A surface that is part greasy helix and part exposed strand edge sets a binder two chemical tasks: cover the hydrocarbon and satisfy the backbone's hydrogen bonds, all among charged neighbors. Here that surface belongs to lysine-2,3-aminomutase from Pseudomonadota, and the binder has 63 residues. Nothing is measured in a lab: structures and outcomes alike come from a computer model.

Target: MKITADHAWTDALTQISDLGRARGVEVSLHTHFNHPTEITSFVVQASNTLFSRGVMVRNQTVLLRGVNDNSQTLGMLVKRLGDLHIHPYYVYLCDPVLGIEDMRVDVATACRLEKEIRGLTAGYNMPAFVVDAPGGGGKRLVHSYEAYNADSGLVSFAAPAVKRGKLFLYPDPLHTLSPANRQRWFDPETAR

Starting binder: GYYVEFNINAQPKDDDDDDSVTFSFRIKVDDKDEVKIKKVAEFLDLGDFKKIVVDVYFGFEDN

Here is the predicted structure of the unmutated complex.
């Protein structure tokens, strides 16, 4: 029995991929699965269809406090993505923007999770854990920081290819700081 | 109903930072939207790109 799913959107993606290939343009499909439960039977069928048509698919996960900030969930997600021919490209820590502070996961936790899951499958199927270093520092591996100030929550990254000699600061979520240290962020002389 | 949202980001061949082009649209899972597909084809024909990233989000909305 031939299983054929109605895939208007997969047909669209296939056409985009084929058109790009014909013009020498790389086309990459990026999914944004954050939890294994998002991968339904519909997603499985669509992923297999896209794979059979040569569409490149990668996933970007956002580390979300209370959702996927544990090795069992992340490990299962990475394995499911691999089974679907989806490269688990990045695990992102949230940008430090208003409105999502409660969902943010700290750099130290991200480093621990990376250590706990690396080796679960082949190294080329393991995601890079990254921050987007504010101020134009780009994607930086969370475990390659220069310094990590536990009192302020500031993590410094060097990006020599972007700007030699400059350090880019990524602030950890405030909920990981002591009450006293958290209050320092609201000091009127340095208010942000 | 279930939908797929596409966010298309195109990188120019010689400039990665300032000339990125993006747009987005939704397709309901059981629909074919030729207008939106045609816009993507036109997009690919408009510029001298090295890479196009298609971000895909799955969602559900009432009515």

The binder's third strand pairs with the target from Glu26 to His30, while its first strand and its helix cover the target's helical face. Every replacement is in the binder, and each mutant is built on and compared with the current lead, initially the starting design.

What does Tyr57Phe do? Tyr57 rests against the target's His32 and hydrogen-bonds to it. The mutant is about as likely to bind, by the model, and is set aside. Phe57 keeps the packing without the bond, which suggests that bond matters little.

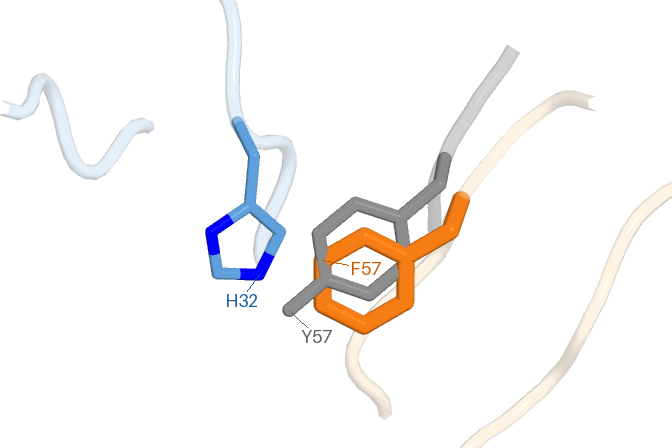
Tyr57Phe beside the target's His32, with the old side chain gray, the new one orange and target residues blue. Throughout, dashed lines are the polar contacts of just the one model drawn; the description keeps to bonds found in a majority of the models.

How about Val4Ile, Leu44Met and Asp45Glu together? On the target, Val4 touches Trp9, Leu44 covers Ile16 and Leu19, and Asp45 forms a salt bridge with Arg23. The predicted chance of binding holds steady, so the lead stays. These similar side chains keep the same partners, with Glu45 adding some packing on Arg23.

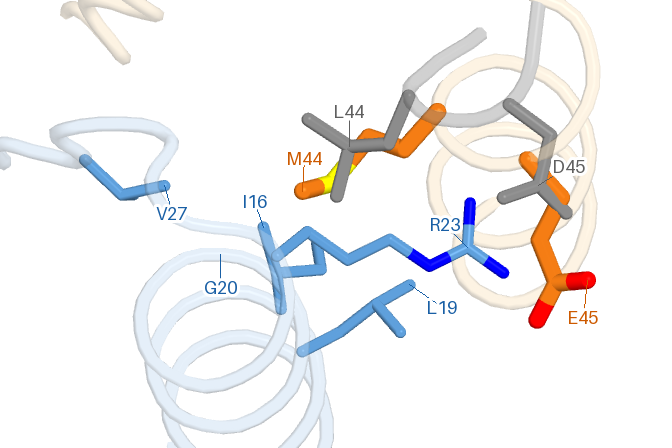
Leu44Met and Asp45Glu near the target's Ile16, Leu19 and Arg23.

What happens with Phe6Leu? The ring of Phe6 lies against the target's Trp9 and Leu13. The model finds binding about equally likely, and Phe6 stays. Leu6 reaches only Leu13, so a smaller hydrophobic group apparently suffices in this design.

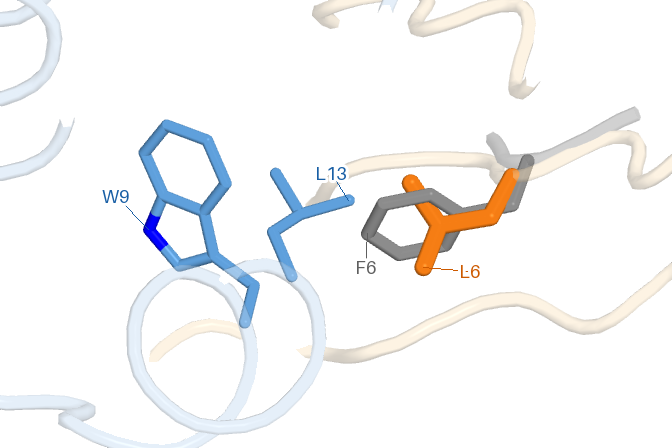
Phe6Leu with the target's Trp9 and Leu13.

What comes of Ala41Glu? Ala41, on the binder's helix, only grazes the target's Leu19. By the model, this mutant is more likely to bind, and it becomes the current lead. Glu41 packs against Leu19 and Arg23 and forms a salt bridge with the arginine. Its hydrocarbon stem and charged tip probably suit this border between greasy and charged surface. Elsewhere, the binder's Phe6 and Ile37 gain contact with the target's Ile16, while hydrogen bonds to its His30 and His32 drop away.

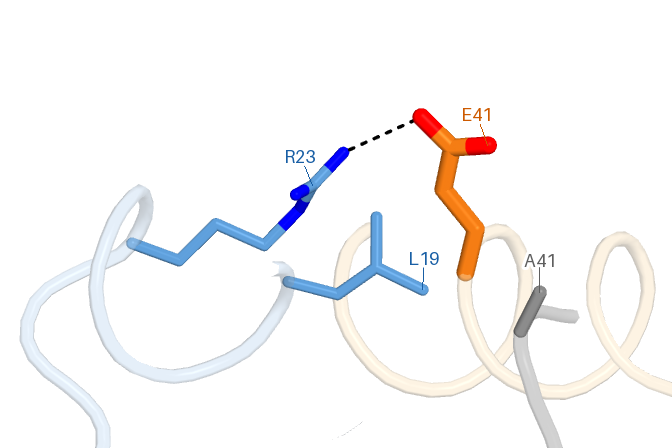
Ala41Glu with the target's Leu19 and Arg23.

How do Ile27Tyr, Lys51Arg and Phe58Ile fare? Ile27 brushes the target's Ala8, Trp9 and Ala12. Lys51 touches its Glu26 near the like-charged Arg58, and Phe58 leans on its Trp9. Binding becomes less likely in the model, and the mutant is dropped. Arg51 gains a salt bridge to Glu26, but Ile58 has no steady contact, Tyr27 merely skims Ala12, and the binder's Val54 leaves the target's Leu13. Lost hydrophobic cover is a plausible cause, though no single replacement can be blamed.

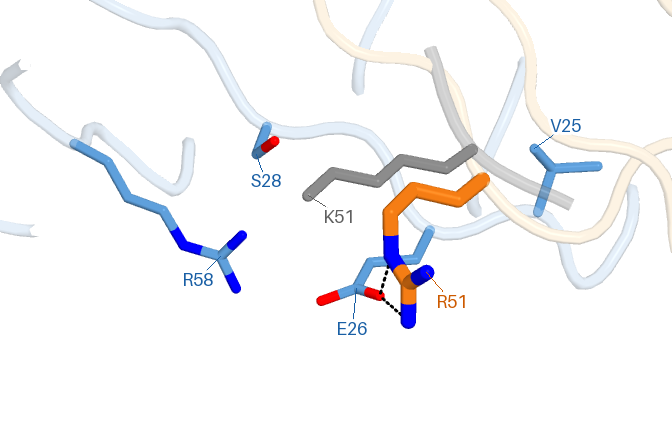
Lys51Arg near the target's Glu26 and Arg58.

What about Val29Glu with Val56Ile? The binder's Val29 sits against the target's Ala5, and Val56 against the target's Leu29. The model rates the pair more likely to bind, making this the current lead. Ile56 reaches Trp9 as well as Leu29, while Glu29 hardly meets the target's Thr4. The extra carbon at position 56 may fill space between helix and strand, but either replacement could be responsible.

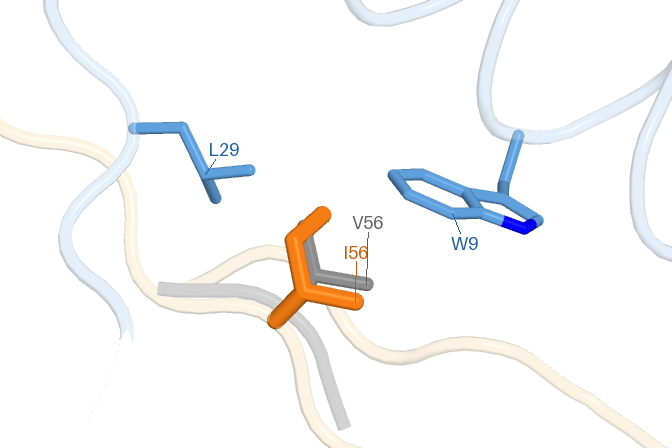
Val56Ile with the target's Trp9 and Leu29.

What follows from Glu29Ala, Phe49Leu and Val54Ala? Glu29 and Phe49 lightly touch the target's Thr4 and Val25, respectively. Val54 packs on its Leu13 and makes backbone hydrogen bonds with Ser28 and His30. This mutant is far less likely to bind, by the model, and is discarded. No reliable pose emerges, so there are no new contacts to read. Alanine can make the same backbone bonds, so lost side-chain packing at position 54 is one suspect among the three changes.

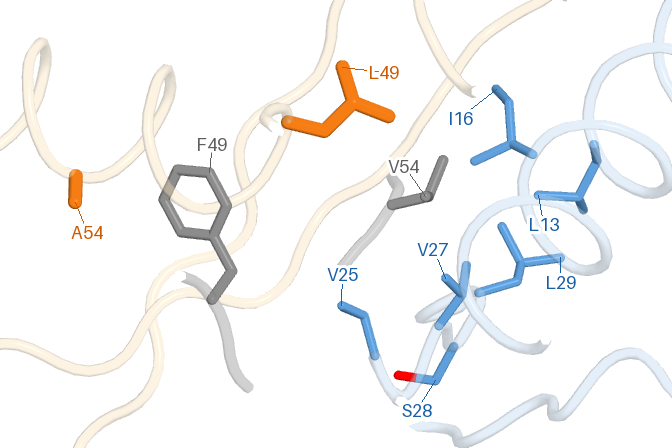
Val54Ala and Phe49Leu, laid onto the earlier design's pose, near the target's Leu13, Val25 and Leu29.

What does Val4Ile do alone? Val4 rests on the target's Trp9. The model makes the mutant less likely to bind, so valine stays. Ile4 still touches Trp9, and the contacts do not explain the decline.

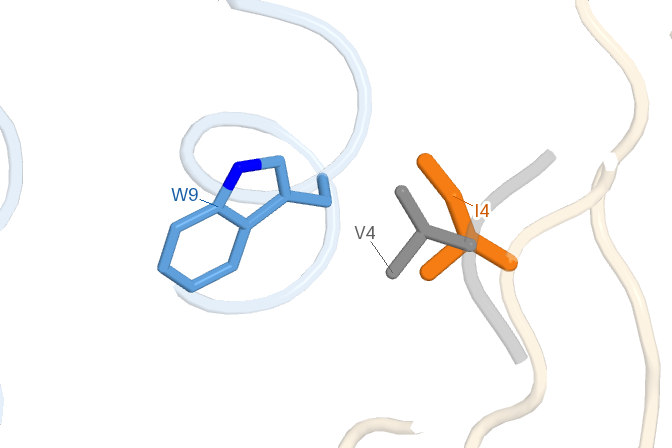
Val4Ile beside the target's Trp9.

How does the combination of Phe6Met, Asp45Tyr and Val53His turn out? Phe6 now spans the target's Trp9, Ala12, Leu13 and Ile16, Asp45 pairs with its Arg23, and Val53 touches its His30. Predicted binding becomes far less likely, and the lead stands. His53 keeps its partner, but Met6 misses Ile16, and Tyr45 trades the salt bridge for packing and a hydrogen bond involving backbone. The binder's Ile37 also loses Ile16, and Glu41 and Leu44 stop packing on Arg23. The combination seems to loosen the hold along the target's helix.

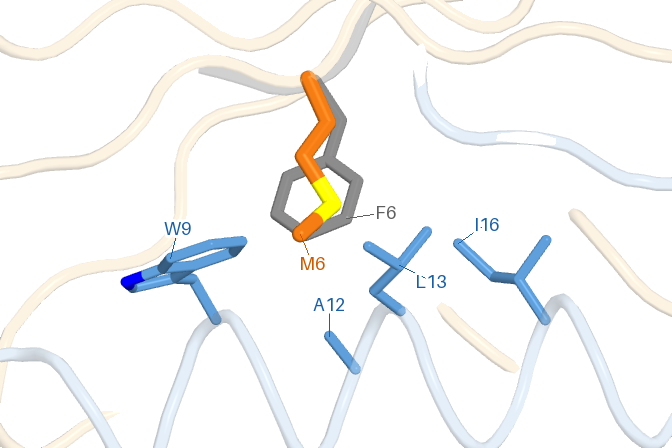
Phe6Met among the target's Trp9, Ala12, Leu13 and Ile16.

Does Val35Ala make a difference? Val35 is on the binder's helix, without steady target contact. The modelled likelihood of binding barely moves, and valine is retained. Ala35 makes no steady contact either, as expected for a position outside the interface.

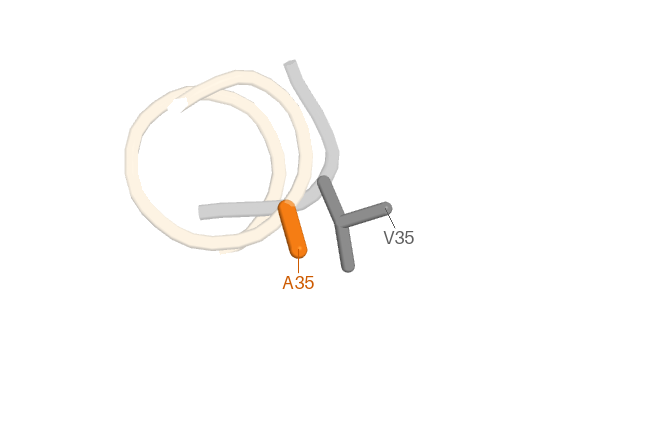
Val35Ala, with no target residue close enough to draw.

What is the effect of Ile8Val and Glu41Asp? Ile8 just reaches the target's Ile16, while Glu41 packs on its Leu19 and Arg23 and holds a salt bridge to the latter. The pair is less likely to bind, by the model, and is not kept. Val8 loses its contact. Asp41 retains the salt bridge and adds a hydrogen bond involving backbone, but no longer packs on Arg23. Reach may matter as well as charge, although both residues were shortened at once.

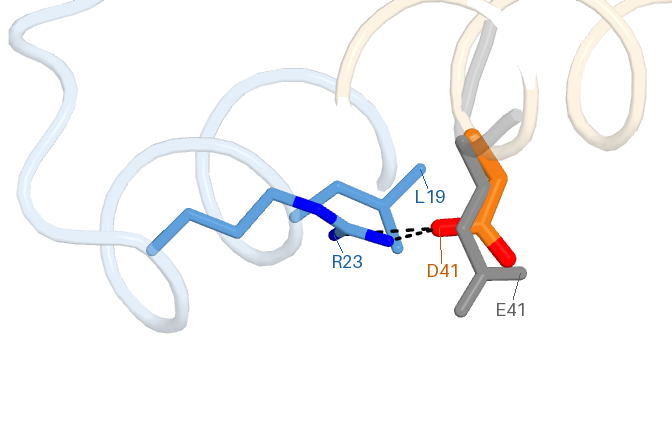
Glu41Asp with the target's Leu19 and Arg23.

Where do Asp33Ile, Ile37Met and Asp55Asn take the design? Asp33 has no steady partner, Ile37 covers the target's Ala12, Gln15 and Ile16, and Asp55 hydrogen-bonds to its His32. The model judges this mutant more likely to bind, and it takes over as the current lead. Ile33 packs on the target's Asp11 and Ala12, while Met37 and Asn55 keep their predecessors' partners. Extending the helix's hydrophobic face and removing an acid near Asp11 could both help, but the three replacements share the credit.

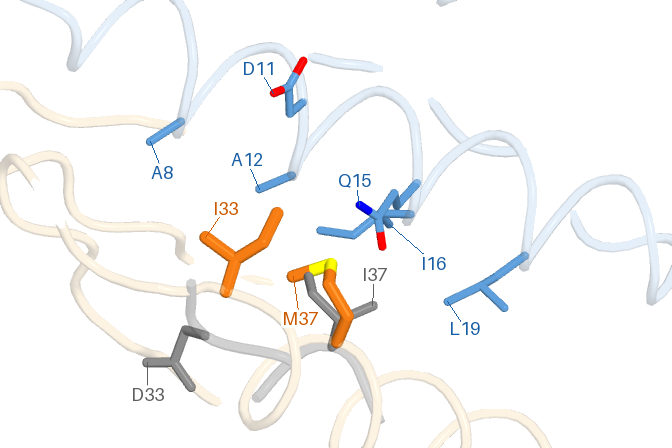
Ile37Met and Asp33Ile near the target's Asp11, Ala12, Gln15 and Ile16.

What of Phe49Tyr, Lys50Arg and Ile52Ala? Phe49 grazes the target's Val25, and the backbone of Lys50 bonds to its Glu26. Ile52 packs on its Val25 and Val27, with backbone bonds to Glu26 and Ser28. Binding is more likely, by the model, so all three enter the current lead. The backbone bonds survive, Ala52 gives up its packing, and Tyr49 settles on Val25. The binder's Ile8 and Val40 also gain packing on the target's Ile16 and Leu19, respectively. Less bulk at position 52 may let the surfaces fit closer, though that change is not tested alone.

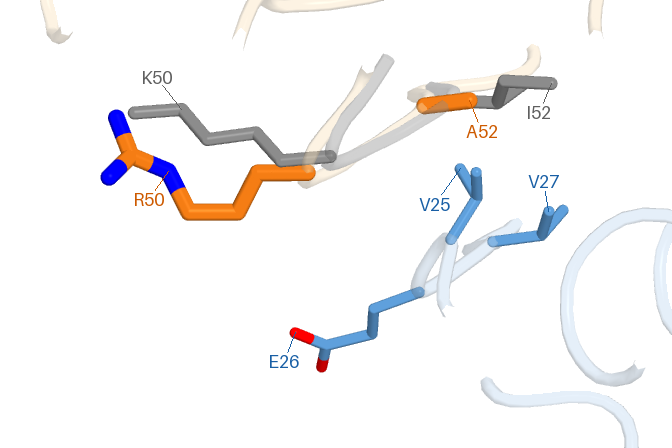
Ile52Ala and Lys50Arg along the target's Val25, Glu26 and Val27.

Does the charge reversal Asp15Lys register? Asp15 lies in a binder loop with no steady target contact. The model sees binding as about equally likely, and the lead is unchanged. Lys15 also finds no partner, probably being too distant to matter.

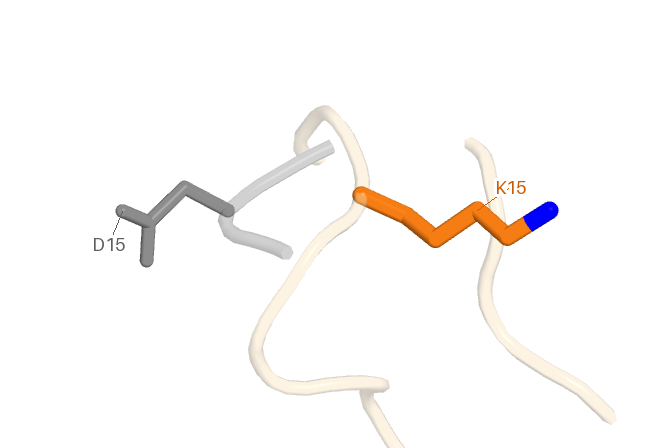
Asp15Lys, with the old binder laid onto the new pose and no target residue close enough to draw.

How do Val4Ile, Lys28Tyr and Val53Ile behave together? Val4 now touches the target's Ile3 and Trp9, Lys28 has no steady partner, and Val53 meets its His30. The computed chance of binding stays level, and the mutant is passed over. Ile4 keeps only Trp9, Tyr28 finds no partner, and Ile53 remains on His30. The added bulk appears to buy no new contact.

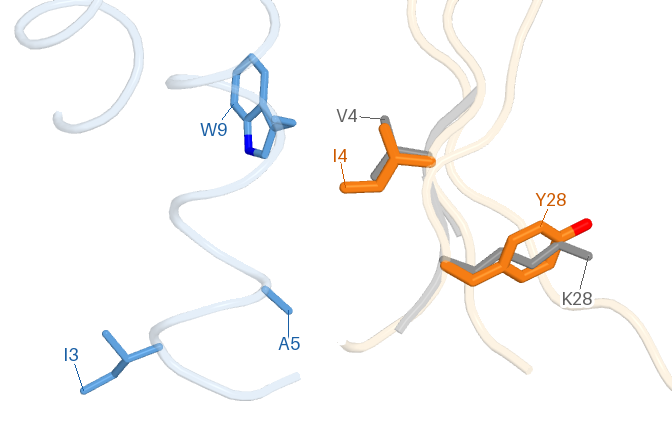
Val4Ile and Lys28Tyr, with the target's Ile3, Ala5 and Trp9.

What results from Arg50Lys, Lys51Arg and Ile56Val? Arg50 bonds through its backbone to the target's Glu26, Lys51 sits near its Arg58, and Ile56 touches its Trp9 and Leu29. This mutant is about as likely to bind, by the model, so the lead remains. Lys50 keeps the backbone bond, Arg51 gains a salt bridge with Glu26 while staying near Arg58, and Val56 loses Trp9. The gain and loss may cancel, or both may be small.

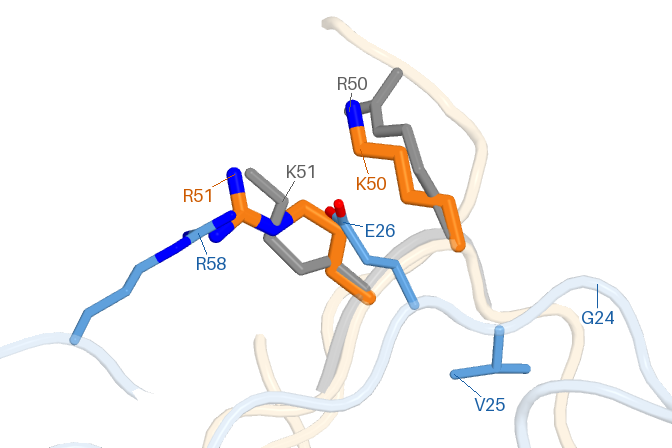
Lys51Arg and Arg50Lys near the target's Glu26 and Arg58.

The best design overall carries Val29Glu, Asp33Ile, Ile37Met, Ala41Glu, Phe49Tyr, Lys50Arg, Ile52Ala, Asp55Asn and Val56Ile. By the model, it is far more likely to bind than the starting design, and its interface is predicted with confidence.

Final binder: GYYVEFNINAQPKDDDDDDSVTFSFRIKEDDKIEVKMKKVEEFLDLGDYRKAVVNIYFGFEDN

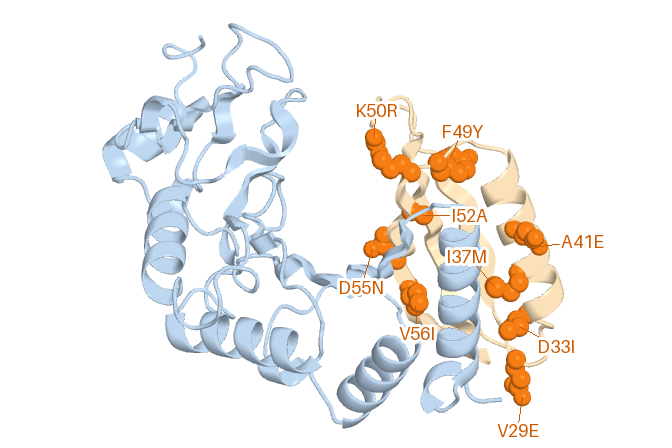
The whole final complex, with the target pale blue, the binder pale orange and side chains that differ from the start as orange spheres.

For this target, the predictions favor hydrophobic cover over its Trp9, Ala12, Leu13, Ile16 and Leu19, supplied mainly by binder positions 4, 6, 8, 33, 37, 40, 44, 54, 56 and 58. They favor acids at binder positions 41 and 45 facing the target's Arg23, with Glu41 the only gain traced to a single replacement. Binder positions 50, 52 and 54 pair through their backbones with the target's Glu26, Ser28 and His30. Alanine suffices at 52 with Tyr49 nearby, and Asn55 supplies a hydrogen bond to the target's His32.

The predictions argue against isoleucine at binder position 4, which never improves a mutant. On the weaker evidence of combined replacements, they also discourage shrinking Ile8, Glu41, Val54 or Phe58, or removing the charge of Asp45. Changes at the outlying binder positions 15 and 35 offer no predicted benefit.